# Fitting a helical minibinder to an Rrf2 family protein

The site on this Rrf2 family protein from Lachnospiraceae mixes two kinds of chemistry. Leucine, isoleucine, methionine and aromatic side chains form a greasy surface, while nearby lysines and an arginine carry positive charge. A binder has to cover that surface without cutting the charges off from water or a polar partner.

Target sequence: MKISTKGRYAIKIMIDLAENQKDDFIPLRDIASRQNISEKYLESIIKILVKNKMLLGLRGKGGGYKLVKNPDTYTIADILKVSEDSIAYIESFEDETNSTSSYKTIKMWNKLNSLIDEYLSGITIADLICEDPGNDYVI

Starting binder sequence: SEEEARQQRIFGEMAYFIWRLDQRPLTPRREARHERVLRLIAGIAVRFMFGDPAEEAVREFRRLAREDAEEEARQ

In silico complex, binder last:
């Protein structure tokens, strides 16, 4: 299952701020320009991140947005949980029928979801900004 | 779609592999090997979520799963 466009941009916004803010608030327009998306769409995503205390906003001239915490404290799992509102990365196909199938049991799917969550919980925004151009994380 | 169907089949293969691991006692060597395969499985799943077909990683998973099954059969 693919993550949503909203989830992708939530991650991109966090990376953009981590790379560019240098302890300053970054205007919405600057983020939107770098990410090549509309300010209106960007604002809808940023509102989610501010509501969940991942970004801090400042109104008025000289205002904008910045990370609340150090980039090494934000995991990809954290960002996706607030942007996707997803508890399970892979949905069980047998959950509603309460039956076993060729994929075995709900326990197998829950274990796979736990592995995905563990993998994504091990990747921080800091990991994504410290790379050489030739070293890409899976994300 | 065709890619969605492909990925669903691969998820089933990976879930089956995880189930088989739960049925067997662990040894230090087998534990280390299974850790590597579980990391590969998680990486494949994440790549699918981000729109990457992960063809090389899937081939590697299938190779390792076949080797594991053959090793188990030899006892």
């Amino acid at each position: 299952m693919k993550i949503s466009t909203k989830g992708r941009y939530a991650i991109k916004i966090m990376i953009d701020l981590a790379e560019n803010q240098k302890d300053d608030f970054i205007p919405l327009r600057d983020i939107a320009s770098r990410q090549n998306i509309s300010e209106k769409y960007l604002e809808s995503i940023i509102k989610i991140l501010v509501k969940n205390k991942m970004l801090l906003g400042l109104r008025g001239k000289g205002g904008g947005y910045k990370l609340v915490k150090n980039p090494d404290t934000y995991t990809i799992a954290d960002i996706l949980k607030v942007s996707e509102d997803s508890i399970a990365y892979i949905e069980s196909f047998e959950d509603e029928t309460n039956s076993t199938s060729s994929y075995k049991t709900i326990k197998m799917w829950n274990k796979l979801n736990s592995l995905i969550d563990e993998y994504l919980s091990g990747i921080t925004i800091a990991d994504l900004i410290c790379e050489d151009p030739g070293n890409d994380y899976v994300i | 779609s065709e890619e969605e169907a492909r990925q669903q089949r691969i998820f089933g293969e990976m879930a089956y592999f995880i189930w088989r691991l739960d049925q067997r006692p662990l040894t230090p060597r087998r534990e280390a090997r299974h850790e590597r395969v579980l990391r590969l499985i998680a990486g494949i799943a994440v790549r699918f979520m981000f729109g990457d077909p992960a063809e090389e990683a899937v081939r590697e998973f299938r190779r390792l799963a076949r080797e594991d099954a053959e090793e188990e059969a030899r006892q």

The 75-residue binder meets the target with two helices. All structures and changes in binding described here come from computation, not experiment. Each mutant is compared with its parent, the best design so far.

## Contacts near target K104 and I3

Problem: Binder Y16, on helix 1, has no steady contact with the target. What does Y16D do?

Solution: The mutation is predicted to be advantageous and is carried forward. D16 forms a salt bridge with target K104, and binder D52 gains contact with target V138. The new charge pair is the likely source of the benefit.

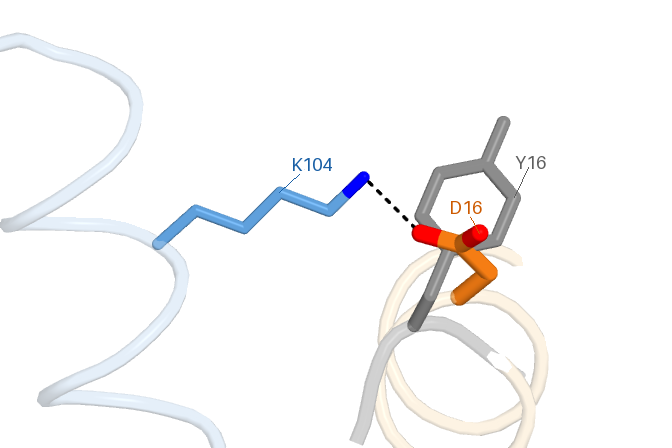
Y16D beside target K104, with the old side chain gray, the new one orange and the target residue blue. Dashes in these pictures mark polar contacts in a single prediction; the text follows the consensus of the predictions, so the two can differ.

Problem: Binder F50, on helix 2, rests against target I3, I11 and I139. How does F50V fare?

Solution: It is predicted to be severely damaging, and F50 stays. The mutant cannot be placed reliably on the target. Valine is probably too short to reach across these isoleucines.

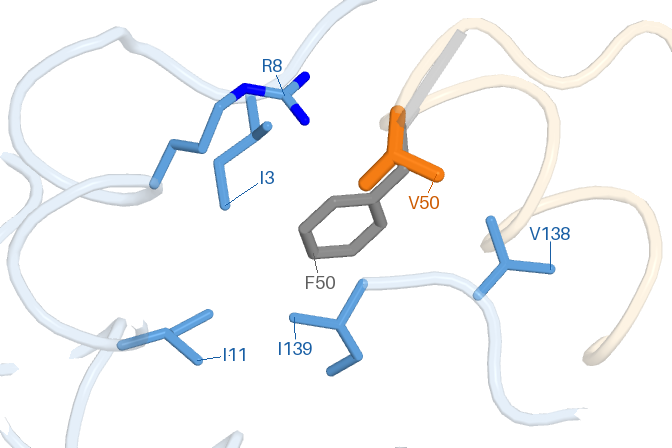
F50V laid onto the parent's pose, with target I3, R8, I11, V138 and I139.

## Helix 1 against target M108 and W109

Problem: Binder F11 contacts target I90, W109 and L112. What follows from F11L?

Solution: This mutant is predicted to be strongly advantageous and becomes the parent. L11 touches target M1 and W109, binder I18 gains target L115, and binder D52 loosens from target V138. A smaller hydrophobic side chain may let helix 1 settle more comfortably.

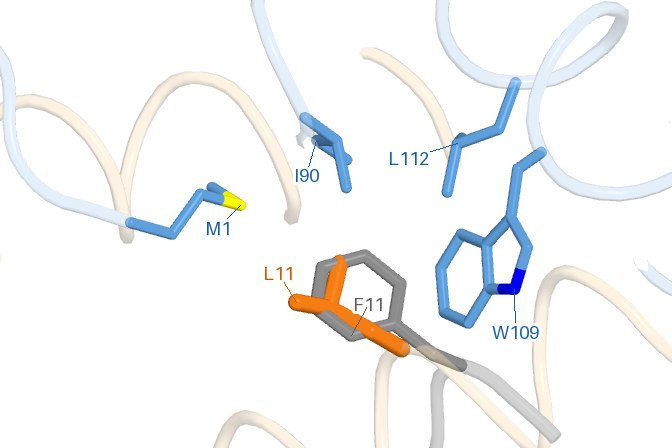
F11L among target M1, I90, W109 and L112.

Problem: Binder L11 now lies against target M1 and W109. What is the effect of L11R?

Solution: Arginine is predicted to be very damaging, so leucine remains. R11 keeps only target M1, and the binder shifts. Binder R39 trades target Y119 for a salt bridge with E118, while binder A15 and I18 lose target M108 and L115, respectively. A charge probably sits poorly in these nonpolar surroundings.

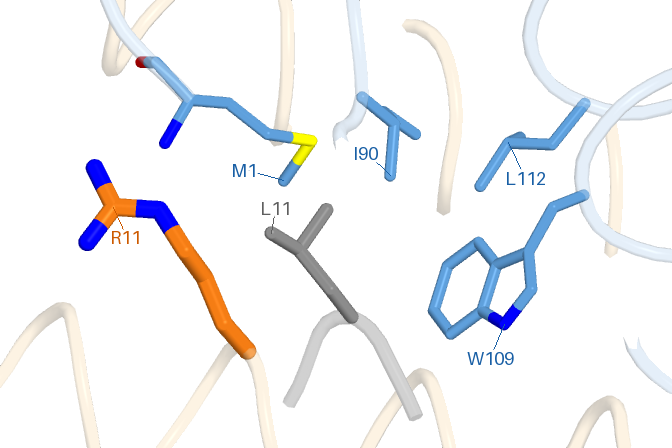
L11R with target M1, I90, W109 and L112.

Problem: Binder W19 leans on target K104 and M108. What happens with W19N?

Solution: The prediction is a heavily damaging change, which is not kept. N19 retains target M108 but not K104, and binder R39 loses target Y119. Lost ring contact may contribute, though the trouble could lie with asparagine itself, a poor helix former.

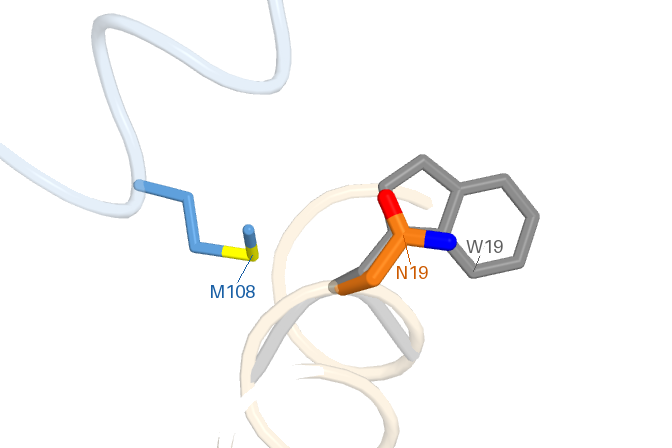
W19N beside target M108, with the parent laid onto the mutant's pose.

## Both helices along target K111 to I116

Problem: Binder A45, on helix 2, sits against target I116. How does A45W compare?

Solution: Tryptophan is predicted to be strongly damaging, and A45 stays. W45 reaches target M1 and Y89 as well as I116, but the binder moves, pulling its L11 off target W109 and its A15 off target M108. The bulky ring seems to gain contacts by displacing others.

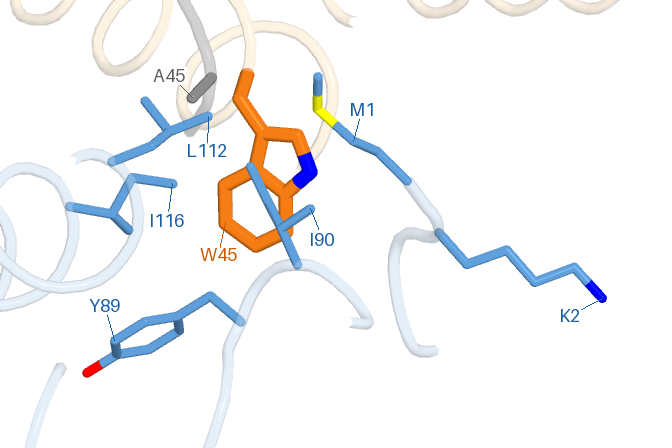
A45W among target M1, K2, Y89, I90, L112 and I116.

Problem: Binder L11 touches target M1 and W109, and binder L38, on helix 2, touches target L115. What does L11K+L38I do?

Solution: The pair is predicted to be severely damaging and is dropped. No dependable bound arrangement emerges. A charge at position 11 is a plausible cause, given L11R, but neither mutation is tested alone.

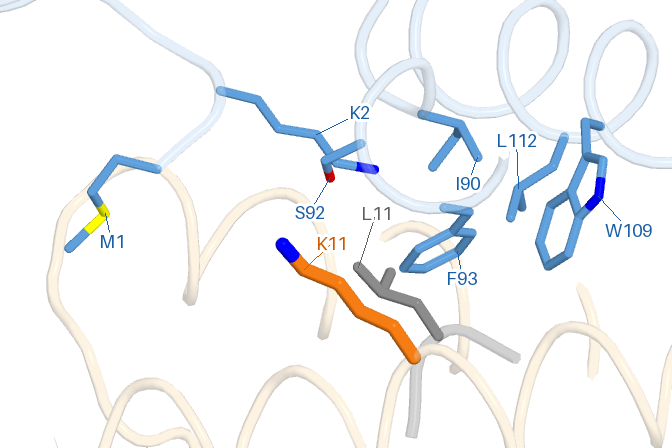
L11K with nearby target residues, including M1, I90, W109 and L112.

Problem: Binder I41, on helix 2, only grazes target L112. What comes of I41R?

Solution: I41 stays, because arginine is predicted to be highly damaging. The binder's placement becomes uncertain. So slight an original contact does not explain this; perhaps arginine brings charge too near the greasy surface or disturbs the binder's own fold.

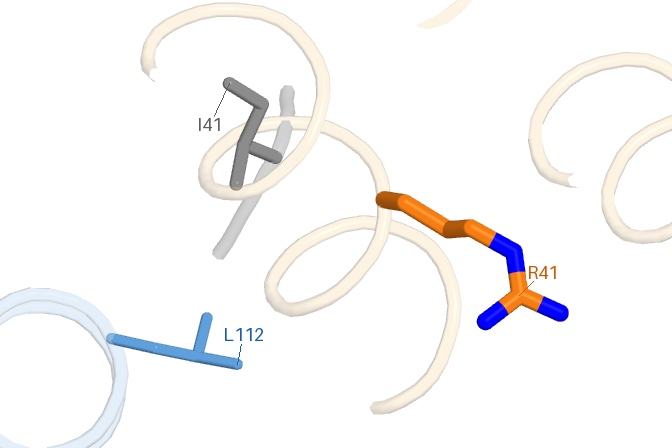
I41R near target L112.

Problem: Binder I18, on helix 1, contacts target K111, L112 and L115, while binder D52, in a loop, brushes target V138. How does I18A+D52E fare?

Solution: Together they are predicted to be advantageous, and both enter the parent. A18 keeps only target K111, and E52 lightly touches target Y137 and V138. Binder L11 and A15 gain target L112, and binder W19 gains target K107. Alanine may let helix 1 lie closer, although the credit cannot be assigned to either mutation.

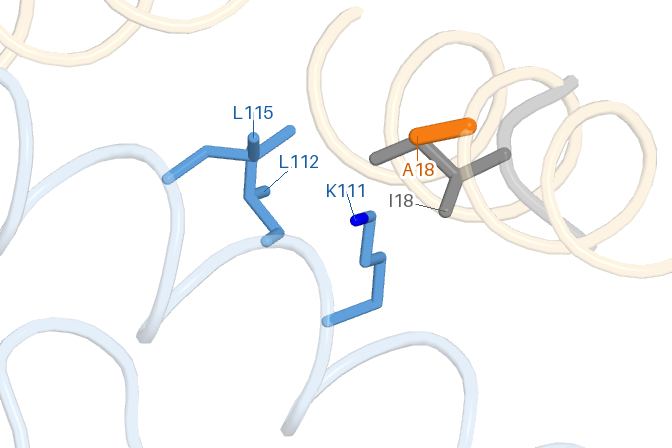
I18A against target K111, L112 and L115.

## The target's N-terminal segment and its K104 to Y119 stretch

Problem: Binder F50 contacts target I3 and I11 and has a backbone hydrogen bond to target R8. What is the effect of F50M?

Solution: Methionine is predicted to be damaging and is not adopted. M50 keeps the hydrogen bond and target I3, but exchanges target I11 for I139. A flexible chain probably fills this space less well than a flat ring.

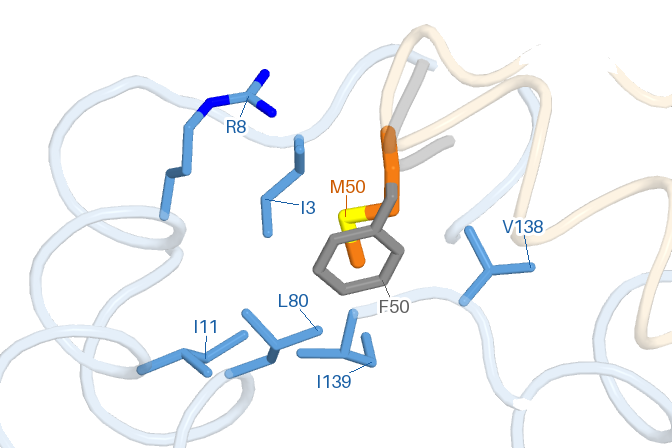
F50M among target I3, R8, I11, L80, V138 and I139.

Problem: Binder W19 covers target K104, K107 and M108, and binder A42, on helix 2, meets target L115 and Y119. What happens with W19E+A42I?

Solution: The combination is predicted to be very damaging, leaving the parent unchanged. Its bound position is unresolved. Isoleucine may crowd a spot that fits alanine, but the glutamate could also be responsible.

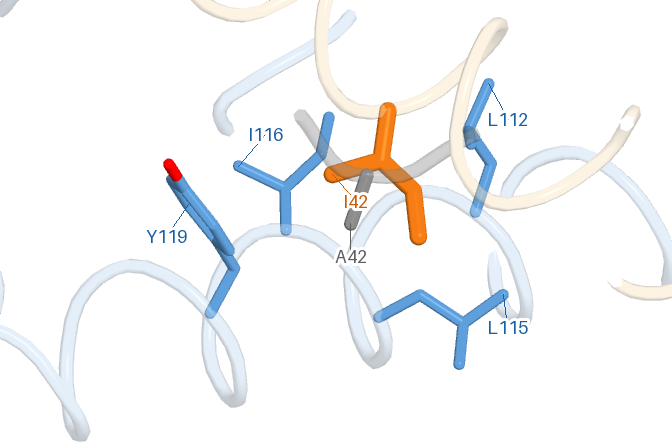
A42I facing target L112, L115, I116 and Y119.

Problem: Binder F50 still lies against target I3 and I11, hydrogen bonded to R8. What does F50V do in the present parent?

Solution: Valine is again predicted to be severely damaging, and F50 is retained. The backbone hydrogen bond to target R8 survives, but both isoleucine contacts vanish. This suggests that the position's value lies in the reach of its hydrophobic side chain.

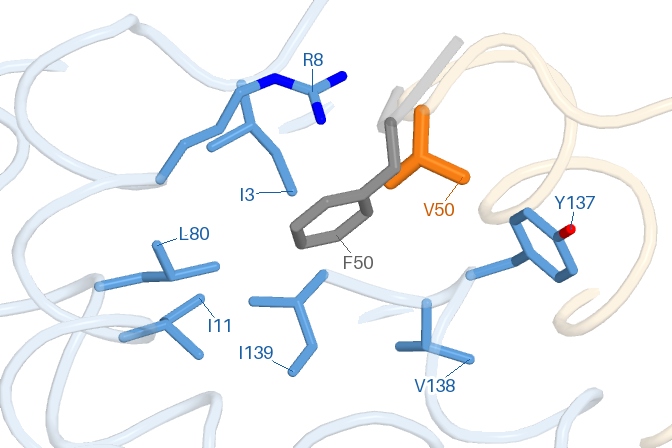
F50V with surrounding target residues, including I3, R8, I11 and I139.

Problem: With binder W19 spanning target K104, K107 and M108, how does W19S compare?

Solution: Serine is predicted to be tolerated, with essentially no change, and the parent keeps W19. S19 touches only target M108, and binder D16 loses its salt bridge to target K104. The large ring thus appears dispensable in this parent. The contacts do not explain why serine and asparagine differ, and the two are tested in different parents.

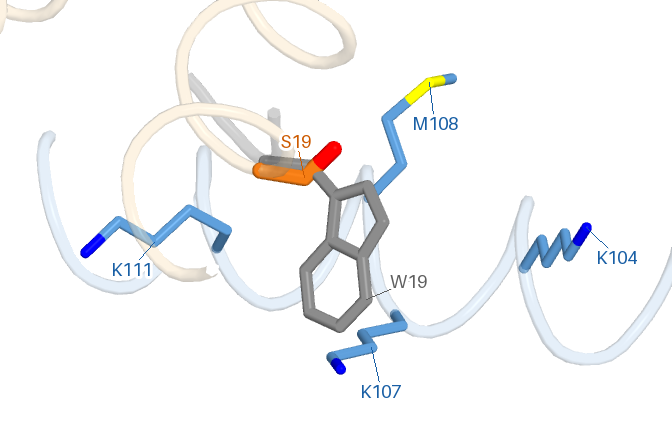
W19S beside target K104, K107, M108 and K111.

Problem: Binder M49, on helix 2, nestles against target Y89 and I116, and its backbone hydrogen bonds to that of target I3. What follows from M49W?

Solution: A strongly damaging effect is predicted, so M49 remains. W49 touches target M1, I3 and I116, but the hydrogen bond is gone and the binder shifts, its L11 losing target W109 and L112. The rigid ring is probably too large for the space methionine occupies.

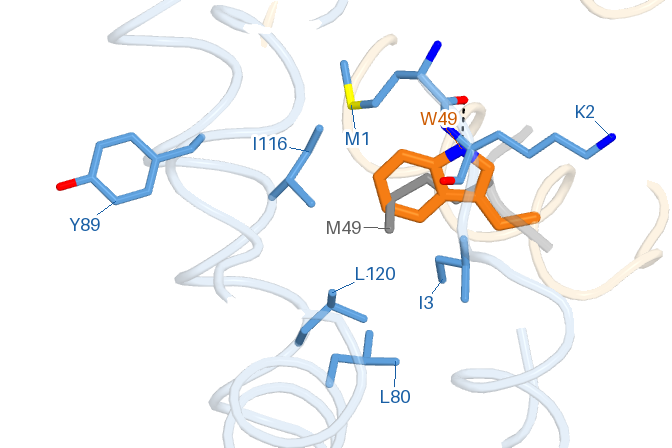
M49W among target residues including M1, I3, Y89 and I116.

## The binder's N-terminus and the contacts at target K111 and L115

Problem: Binder E3, early in helix 1, makes no lasting target contact. What does E3S do?

Solution: The swap is predicted to be neutral and is not carried forward. S3 makes no lasting contact either, which is probably why little changes.

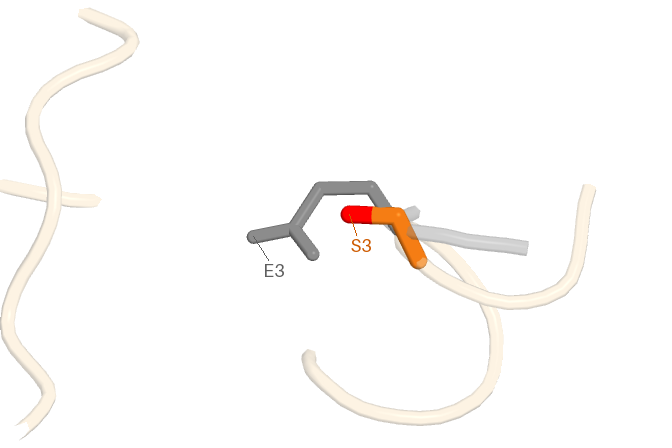
E3S, with no target residue close enough to draw.

Problem: Binder A18 touches target K111, and binder L38 touches target L115. How does A18G+L38I fare?

Solution: This pair is predicted to be heavily damaging and is set aside. G18 only skims target K111, while I38 keeps target L115. Binder D16 loses its salt bridge to target K104, and binder R39 loses target Y119. Glycine may loosen helix 1, but L38I appears only in pairs predicted to be damaging and cannot be cleared.

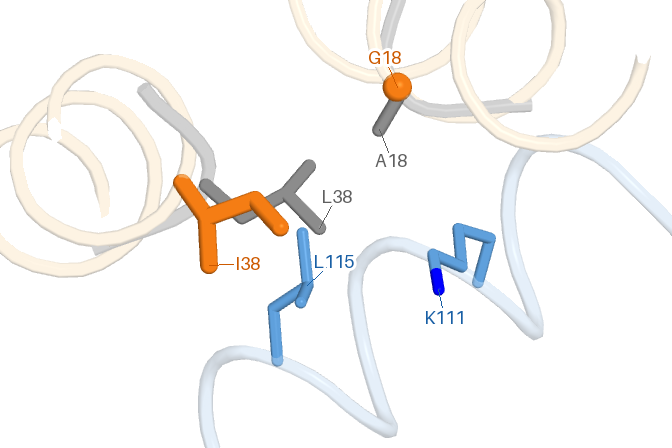
A18G+L38I with target K111 and L115.

## The whole interface

The best design carries F11L+Y16D+I18A+D52E. Relative to the start, this set is predicted to be strongly advantageous, and the interface is modelled with confidence.

Its sequence: SEEEARQQRILGEMADFAWRLDQRPLTPRREARHERVLRLIAGIAVRFMFGEPAEEAVREFRRLAREDAEEEARQ

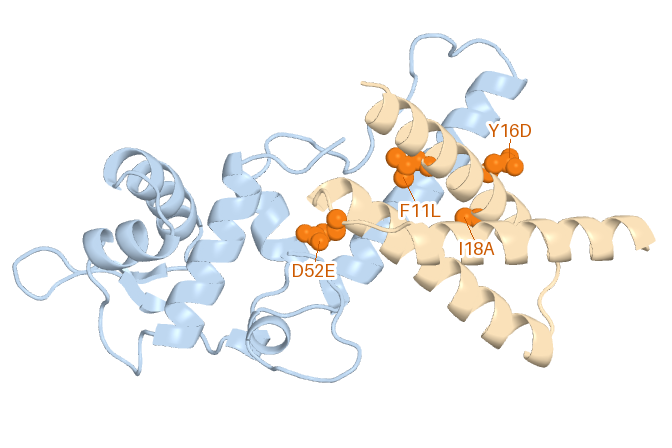
The final complex, with the target pale blue, the binder pale orange and the side chains that differ from the start as orange spheres.

On binder helix 1, the predictions favor leucine at position 11, against target I90, W109 and L112, over phenylalanine or a positive charge. Alanines at 15 and 18 lie along the target's helical surface, though the support for A18 comes only from paired mutations. Binder D16 and D22 supply acidic partners for target K104 and K111. Position 19 accepts tryptophan or serine, while asparagine is disfavored in the parent where it is tested.

On binder helix 2, they favor phenylalanine at 50 against target I3 and I11, flexible methionine at 49 with its backbone bond to target I3, and small alanine at 45. Binder L38, R39, A42 and V46 cover target L115, Y119 and L120. The predictions argue against positive charge at binder position 11 or 41, tryptophan at 45 or 49, and a short side chain at 50. With less certainty, they also discourage added bulk at 42, glycine at 18 and isoleucine at 38.